Biochemist: What surface does this nanobody cover on its target, a HicB family antitoxin from a type II toxin-antitoxin system of Acidobacteriota?

The target sequence is: MKSEAVSLPVIAGVPLDCSFWLEDDGWSGVCERLSVIVRGGSFEDAKKNMEAALQDHIERVLCEHLGRSSQRIA

The starting nanobody is: QVQLVESGGGLVQAGDSLRLSCAASGLTFSNYEFGWFRQAPGREREFVASIKWSGIPSYGTDSVKGRFAISRDNAKNTMYLQMNSLKPEDTAVYYCAAILRLSSNVWKVYWGQGTQVTVSS

Modelled complex:
């Protein structure tokens, strides 16, 4: 009997609602569902910071789950 | 564990005032920025006001500026929102938020359970 072990890359999209507003010192944004606030000098900067923060958050949660569930996988 | 408990909501008439309170536990109060957000049915949660650890406030819309005042009392681990000249459009659930810096541009938010404010015409 022969077996193969491979790594498969998977890409998934997760739509998340965010709200952005202008404050005295720049832009702020919130993702209520994931409890994240970001700030930036412009709307585009705050949006980029949110995208990065949400990506980091999702990756961290997934890595914790996979590490906890798949401890014996190298 | 961070816990936030809002109080002070209720039913009032247009033109009335209310003061909301947010009691915090499970945190070092002086290290946090605090804020208020509100949510009307069928709408997204909206920023109302925040107050930095230094006491510097920030407000969302021009209609909130001049009517609402955020403050904090570090000795009592409590944040307040004074709401004056209330209007029916201020009707919402008001959420206390404790805001902890994670990095230069990213903060984590801890939410309270909310307190209802209803302003009748």
């Amino acid at each position: 009997m022969k077996s193969e072990a491979v790594s498969l890359p998977v890409i998934a999209g997760v739509p998340l609602d965010c709200s952005f507003w202008l404050e005295d010192d720049g832009w702020s944004g919130v993702c209520e569902r994931l409890s994240v606030i970001v700030r930036g000098g412009s709307f585009e900067d705050a949006k980029k910071n949110m995208e990065a923060a949400l990506q980091d958050h999702i990756e961290r949660v997934l890595c914790e789950h996979l590490g906890r569930s798949s401890q014996r996988i190298a | 564990q961070v816990q936030l408990v809002e109080s002070g909501g209720g039913l009032v008439q247009a033109g009335d005032s209310l003061r909301l309170s947010c009691a915090a536990s499970g945190l070092t109060f002086s290290n946090y920025e605090f804020g208020w957000f509100r949510q009307a049915p069928g709408r997204e949660r909206e920023f109302v006001a925040s107050i930095k650890w230094s006491g510097i406030p920030s407000y969302g819309t021009d209609s909130v500026k001049g009517r609402f005042a955020i403050s904090r009392d570090n000795a009592k681990n409590t944040m307040y929102l004074q709401m004056n000249s209330l209007k029916p459009e201020d009707t919402a659930v008001y959420y206390c938020a404790a805001i902890l810096r994670l990095s230069s541009n990213v903060w984590k938010v801890y939410w309270g359970q909310g307190t209802q404010v209803t302003v009748s015409s």

Structural biologist: Mostly β-strands, with neighbouring loop and helix residues. The nanobody's CDR3 loop pairs backbone to backbone with target Ser35, Ile37 and Arg39, while its framework residues Phe37 and Phe47 cover target Trp21. Numbering is sequential along each chain, with no antibody scheme. All structures and binding effects here are computed, not measured.

Biochemist: What does K52R do in CDR2?

Structural biologist: It is predicted to weaken binding greatly. Binder Lys52 sits near target Arg39, which is also positive. Arginine keeps that charge, but the variant has no reliable pose to show what goes amiss.

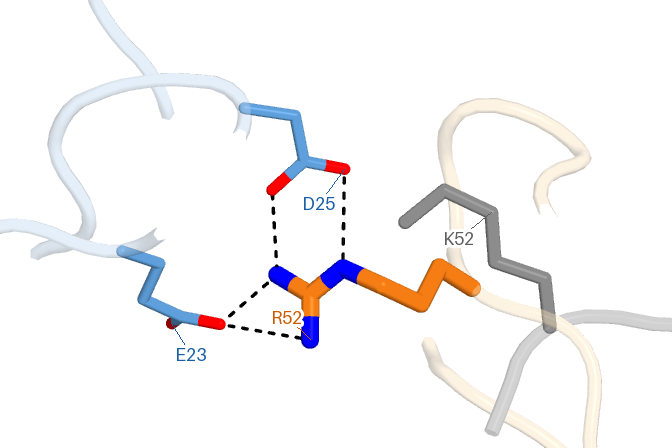
K52R, with the old side chain gray, the new one orange, and target Glu23 and Asp25 blue. Dashes in these pictures mark polar contacts in a single prediction; the text counts only contacts that most of the models share.

Biochemist: And S50D in CDR2 with N105D in CDR3?

Structural biologist: The modelled interaction gets much weaker. Binder Ser50 grazes target Glu23, while Asn105 makes a backbone hydrogen bond with target Arg39 and rests against target Asn49. With both aspartates the placement is uncertain, and neither can be blamed individually.

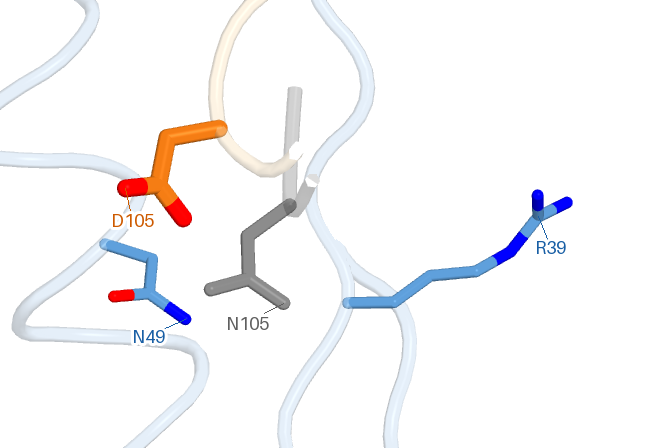
N105D laid onto the earlier pose, beside target Arg39 and Asn49.

Biochemist: What about S104I in CDR3?

Structural biologist: It is predicted to be very damaging. Binder Ser104 has no lasting target contact, and the variant has no dependable pose, so contacts don't explain this.

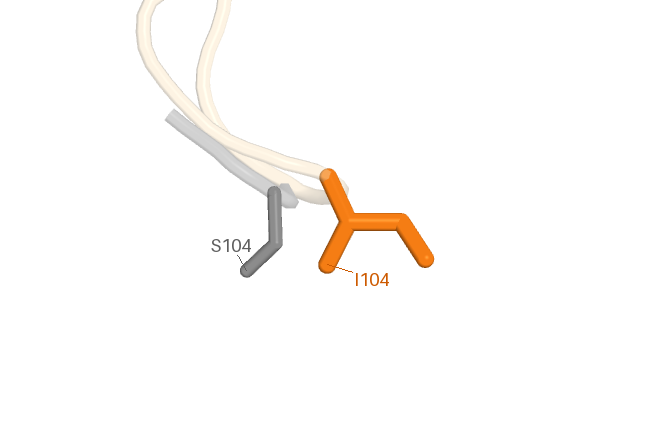
S104I laid onto the earlier pose, with no target residue near enough to draw.

Biochemist: Suppose S58K in CDR2 comes with V109M in CDR3?

Structural biologist: Predicted binding weakens sharply. Binder Ser58 hydrogen-bonds to target Glu23. Binder Val109 pairs with the backbone of target Ser35 and lies against that residue and Ile37. Either site could be disturbed, but the new arrangement is unresolved.

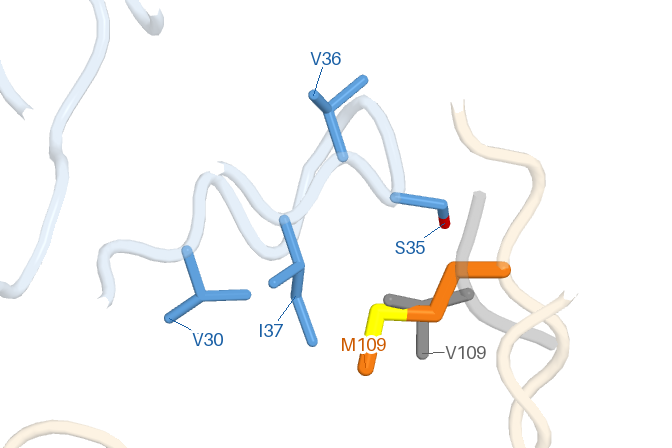
V109M laid onto the earlier pose, among target Val30, Ser35, Val36 and Ile37.

Biochemist: How does S58A fare?

Structural biologist: It is predicted to weaken binding. Alanine lacks the hydroxyl that can bond to target Glu23, a plausible cause, although the variant cannot be placed with confidence.

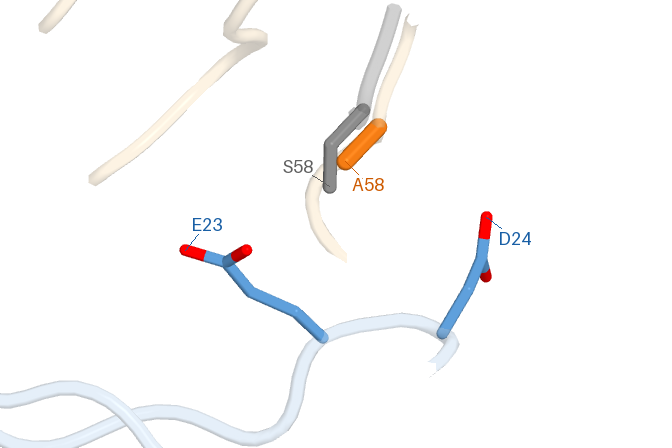
S58A beside target Glu23 and Asp24.

Biochemist: And V109M alone?

Structural biologist: The modelled interaction becomes far weaker, with no settled pose. Compact, β-branched valine favors an extended backbone, so it may suit the pairing with target Ser35 better than long, flexible methionine.

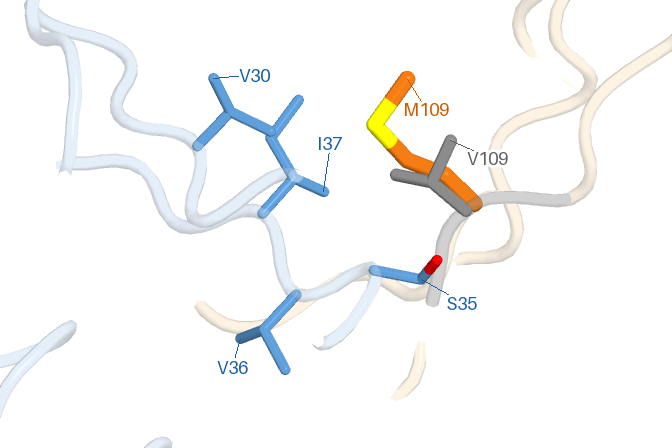
V109M among target Val30, Ser35, Val36 and Ile37.

Biochemist: What happens with I99M and W107Y, both in CDR3?

Structural biologist: Together they are predicted to strengthen binding, and this becomes the incumbent, the design that further steps build on. Met99 lies against target Ile37, as isoleucine did. Tyr107 keeps tryptophan's backbone bond to target Ile37 and its packing with Ile37 and Arg39, gives up target Val38, and adds a hydrogen bond to Arg39. Binder Val106 picks up Val38, while binder Asn105 leaves target Asn49. The loop may fit the strand better, but neither change can take sole credit.

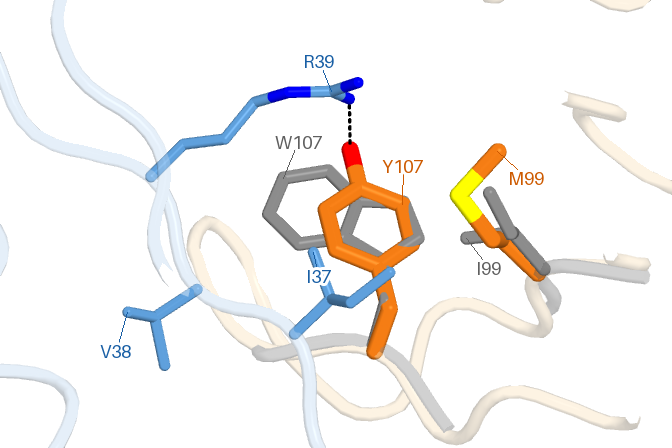
W107Y and I99M beside target Ile37, Val38 and Arg39.

Biochemist: From there, what does N105G do?

Structural biologist: It is predicted to be severely damaging. Binder Asn105 now both rests on target Arg39 and bonds to its backbone. Glycine removes the side chain and may loosen the loop, though no trustworthy pose confirms that.

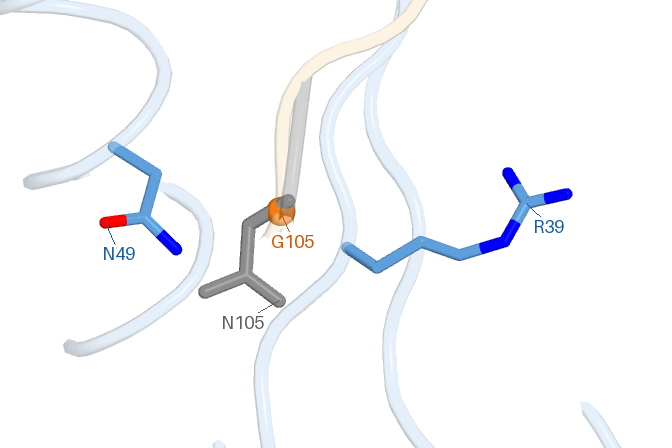
N105G near target Arg39 and Asn49.

Biochemist: And Y107M?

Structural biologist: The modelled interaction gets much weaker. Methionine retains the backbone bond and packing with target Ile37, but loses tyrosine's packing and hydrogen bond with target Arg39. Binder Trp111 gains contact with target Glu32, evidently without compensating. A flat ring may be a better partner for arginine's planar end.

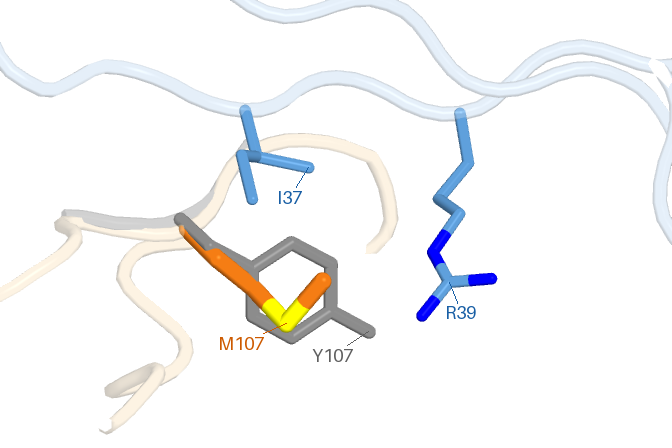
Y107M beside target Ile37 and Arg39.

Biochemist: What of S58A with Y107L?

Structural biologist: That step is predicted to weaken binding greatly, and its geometry is uncertain. It removes both the hydroxyl facing target Glu23 and the ring against target Arg39, and either loss could contribute.

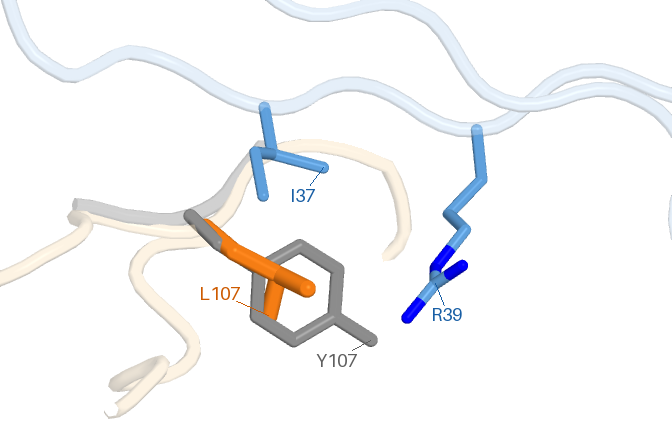
Y107L beside target Ile37 and Arg39.

Biochemist: And S58A with V109M?

Structural biologist: Predicted binding is far weaker, with no clear placement. The changes affect the binder's contacts at target Glu23 and at Ser35 and Ile37, and each was already unfavorable alone in the starting design.

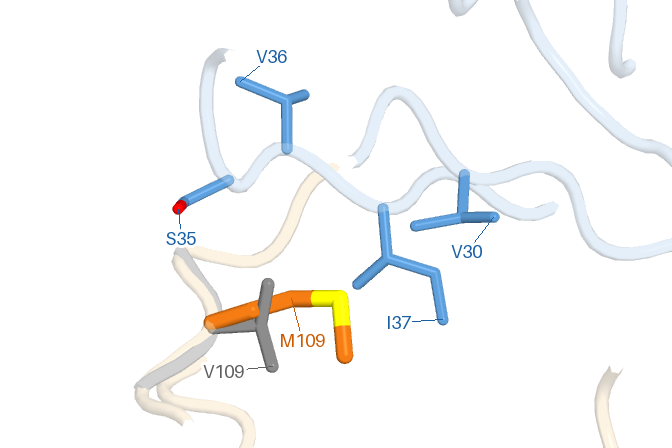
V109M near target Val30, Ser35, Val36 and Ile37.

Biochemist: How about S50L with Y107V?

Structural biologist: The pair is predicted to be highly damaging. Leucine adds nonpolar bulk where binder Ser50 brushes the charged target residues Glu23 and Arg39, and valine probably cannot match tyrosine's reach toward Arg39. Without a reliable pose, both explanations are tentative.

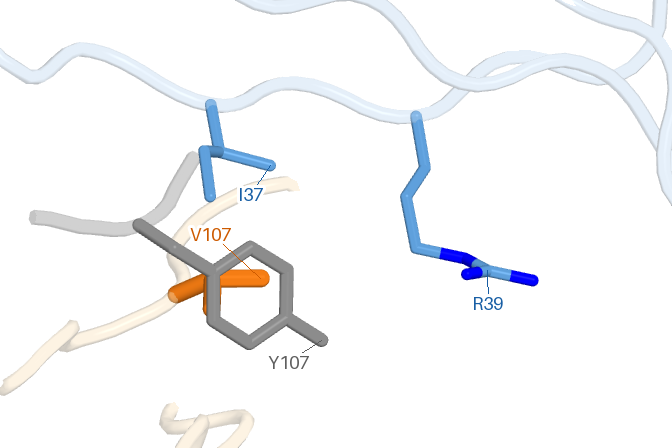
Y107V beside target Ile37 and Arg39.

Biochemist: What does Y107R give?

Structural biologist: A much weaker modelled interaction, with unresolved contacts. It replaces the ring lying against target Arg39 with another positive charge, so repulsion is a reasonable suspicion.

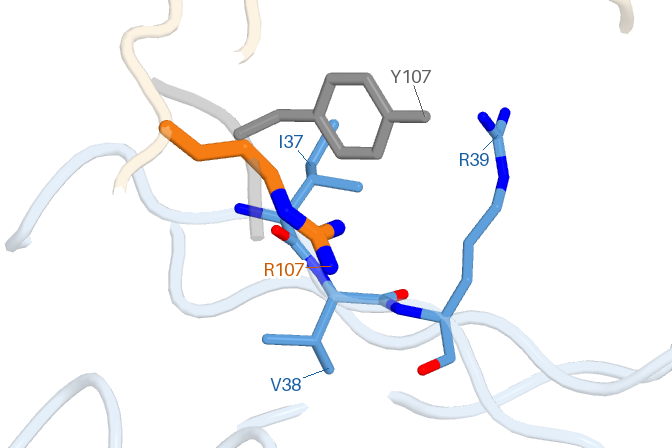
Y107R laid onto the earlier pose, beside target Ile37, Val38 and Arg39.

Biochemist: And S50D by itself?

Structural biologist: It is predicted to be tolerated, with binding about unchanged, so the incumbent keeps serine. Where serine made only glancing contact, aspartate forms a salt bridge with target Arg39 but also approaches negative target Glu23. Binder Lys52 gains a salt bridge to that glutamate. Attraction and repulsion may roughly cancel. This casts suspicion on N105D in the earlier pair, although the background differs.

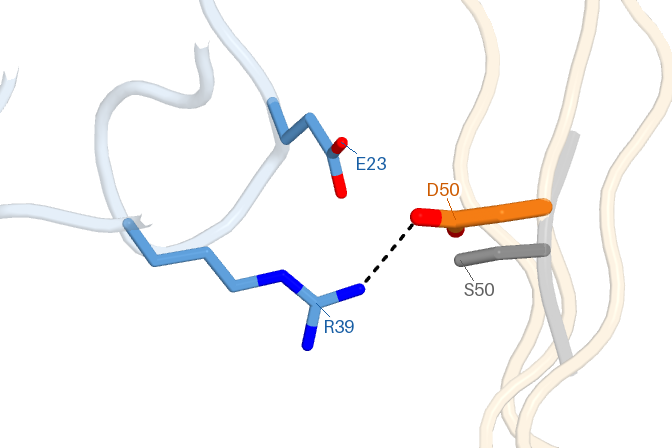
S50D near target Glu23 and Arg39.

Biochemist: What follows from S58A with M99V?

Structural biologist: Binding is predicted to weaken greatly, and the pose is doubtful. Besides removing the hydroxyl at target Glu23, this shortens a side chain touching target Ile37. Valine's own share is unknown.

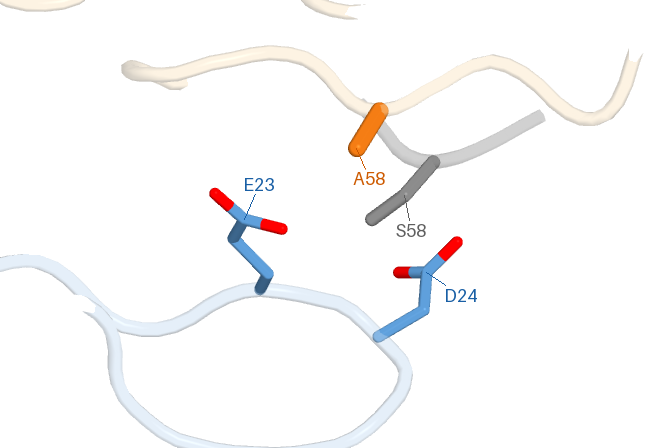
S58A near target Glu23 and Asp24.

Biochemist: And N105E with Y107V?

Structural biologist: The modelled interaction gets far weaker. Both original binder residues lie against target Arg39. Glutamate might seem a natural partner for it, but no convincing complex emerges, and its effect cannot be separated from losing the ring.

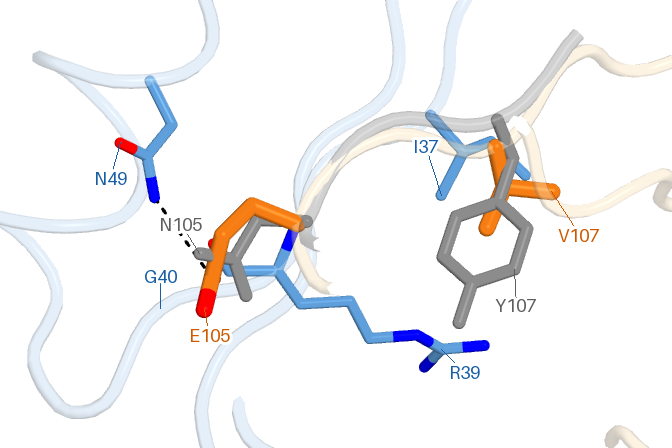
Y107V and N105E near target Ile37, Arg39, Gly40 and Asn49.

Biochemist: What about S58A with Y107I?

Structural biologist: This is predicted to be very damaging, leaving no dependable pose. Isoleucine is hydrophobic but lacks tyrosine's flat face for target Arg39, while alanine again removes the hydroxyl that meets target Glu23.

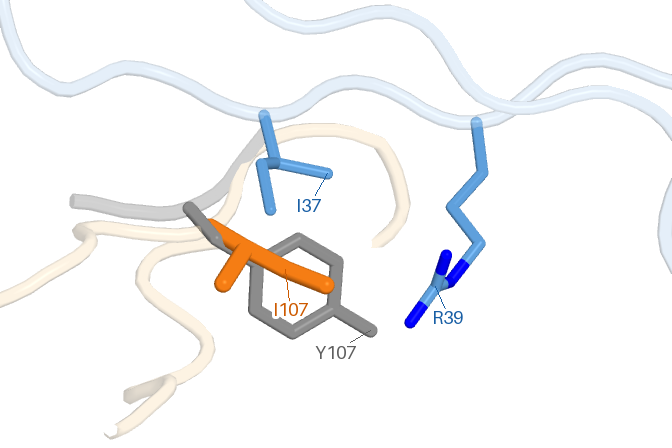
Y107I beside target Ile37 and Arg39.

Biochemist: And Y107F?

Structural biologist: It is predicted to be advantageous and joins the incumbent. Phenylalanine preserves the backbone bond to target Ile37 and the packing with Ile37 and Arg39, dropping the hydrogen bond to Arg39. That suggests the ring matters and the hydroxyl is dispensable. Binder Arg101 also comes near target Arg39, a like charge, so the contacts don't explain the gain itself.

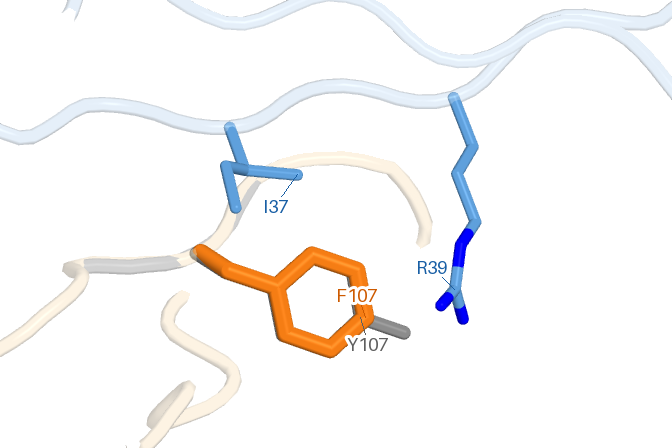
Y107F beside target Ile37 and Arg39.

Biochemist: What does K52R do on this background?

Structural biologist: The modelled interaction gets stronger, and the change is kept. Binder Lys52 by now has a salt bridge to target Asp25, absent at the start. Arginine retains it and remains near target Arg39, while binder Glu44 approaches the similarly charged target Glu32. Perhaps arginine's broad charged group helps only once Asp25 is within reach, which would fit its opposite effect earlier.

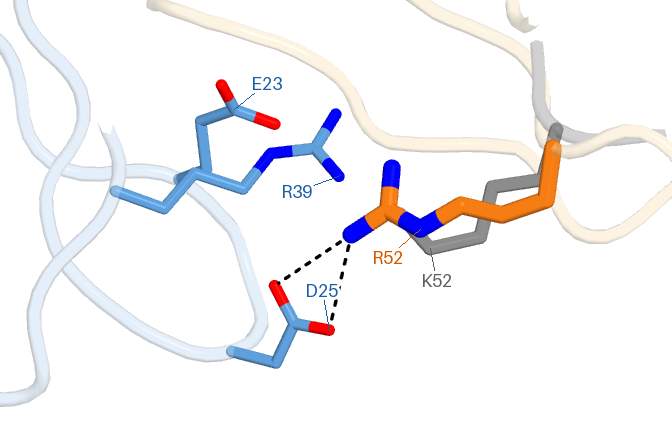
K52R near target Glu23, Asp25 and Arg39.

Biochemist: Which design comes out best overall?

Structural biologist: The one carrying K52R, I99M and W107F relative to the start. Its predicted binding is far stronger, with moderate confidence in the modelled interface.

Its sequence is: QVQLVESGGGLVQAGDSLRLSCAASGLTFSNYEFGWFRQAPGREREFVASIRWSGIPSYGTDSVKGRFAISRDNAKNTMYLQMNSLKPEDTAVYYCAAMLRLSSNVFKVYWGQGTQVTVSS

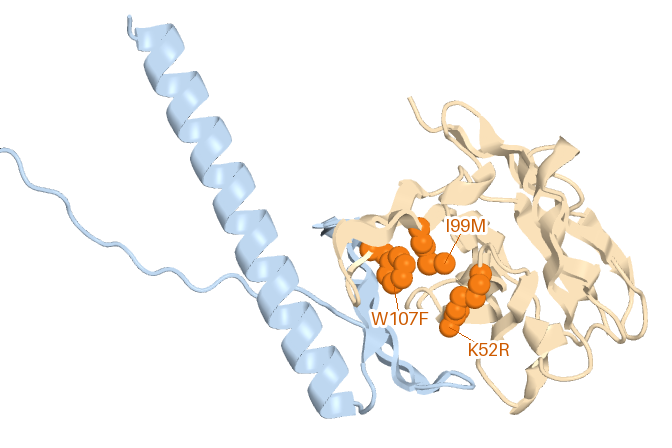
The whole final complex, with the target pale blue, the binder pale orange, and side chains that differ from the start as orange spheres.

Biochemist: So what does this target want from a binder?

Structural biologist: The predictions favor a CDR3 that pairs with the target strand from Ser35 to Arg39 through binder Val109, Phe107 and Asn105. Position 107 prefers an aromatic ring against target Ile37 and Arg39, with phenylalanine ahead of tyrosine. Position 109 prefers compact valine to methionine, and binder Met99 and Val106 add hydrophobic packing.

In CDR2, they favor the Ser58 hydroxyl for target Glu23, and arginine at 52 in a setting where it reaches target Asp25. Binder Phe37 and Phe47 still cover target Trp21, and binder Glu33, Arg45 and Lys65 form salt bridges with target Arg39, Glu32 and Asp24 respectively, though no step tests these.

They argue against methionine or arginine at binder position 107, glycine at 105, isoleucine at 104 and alanine at 58. An added salt bridge may bring no predicted gain when, as at position 50, the new charge also sits beside one of its own sign.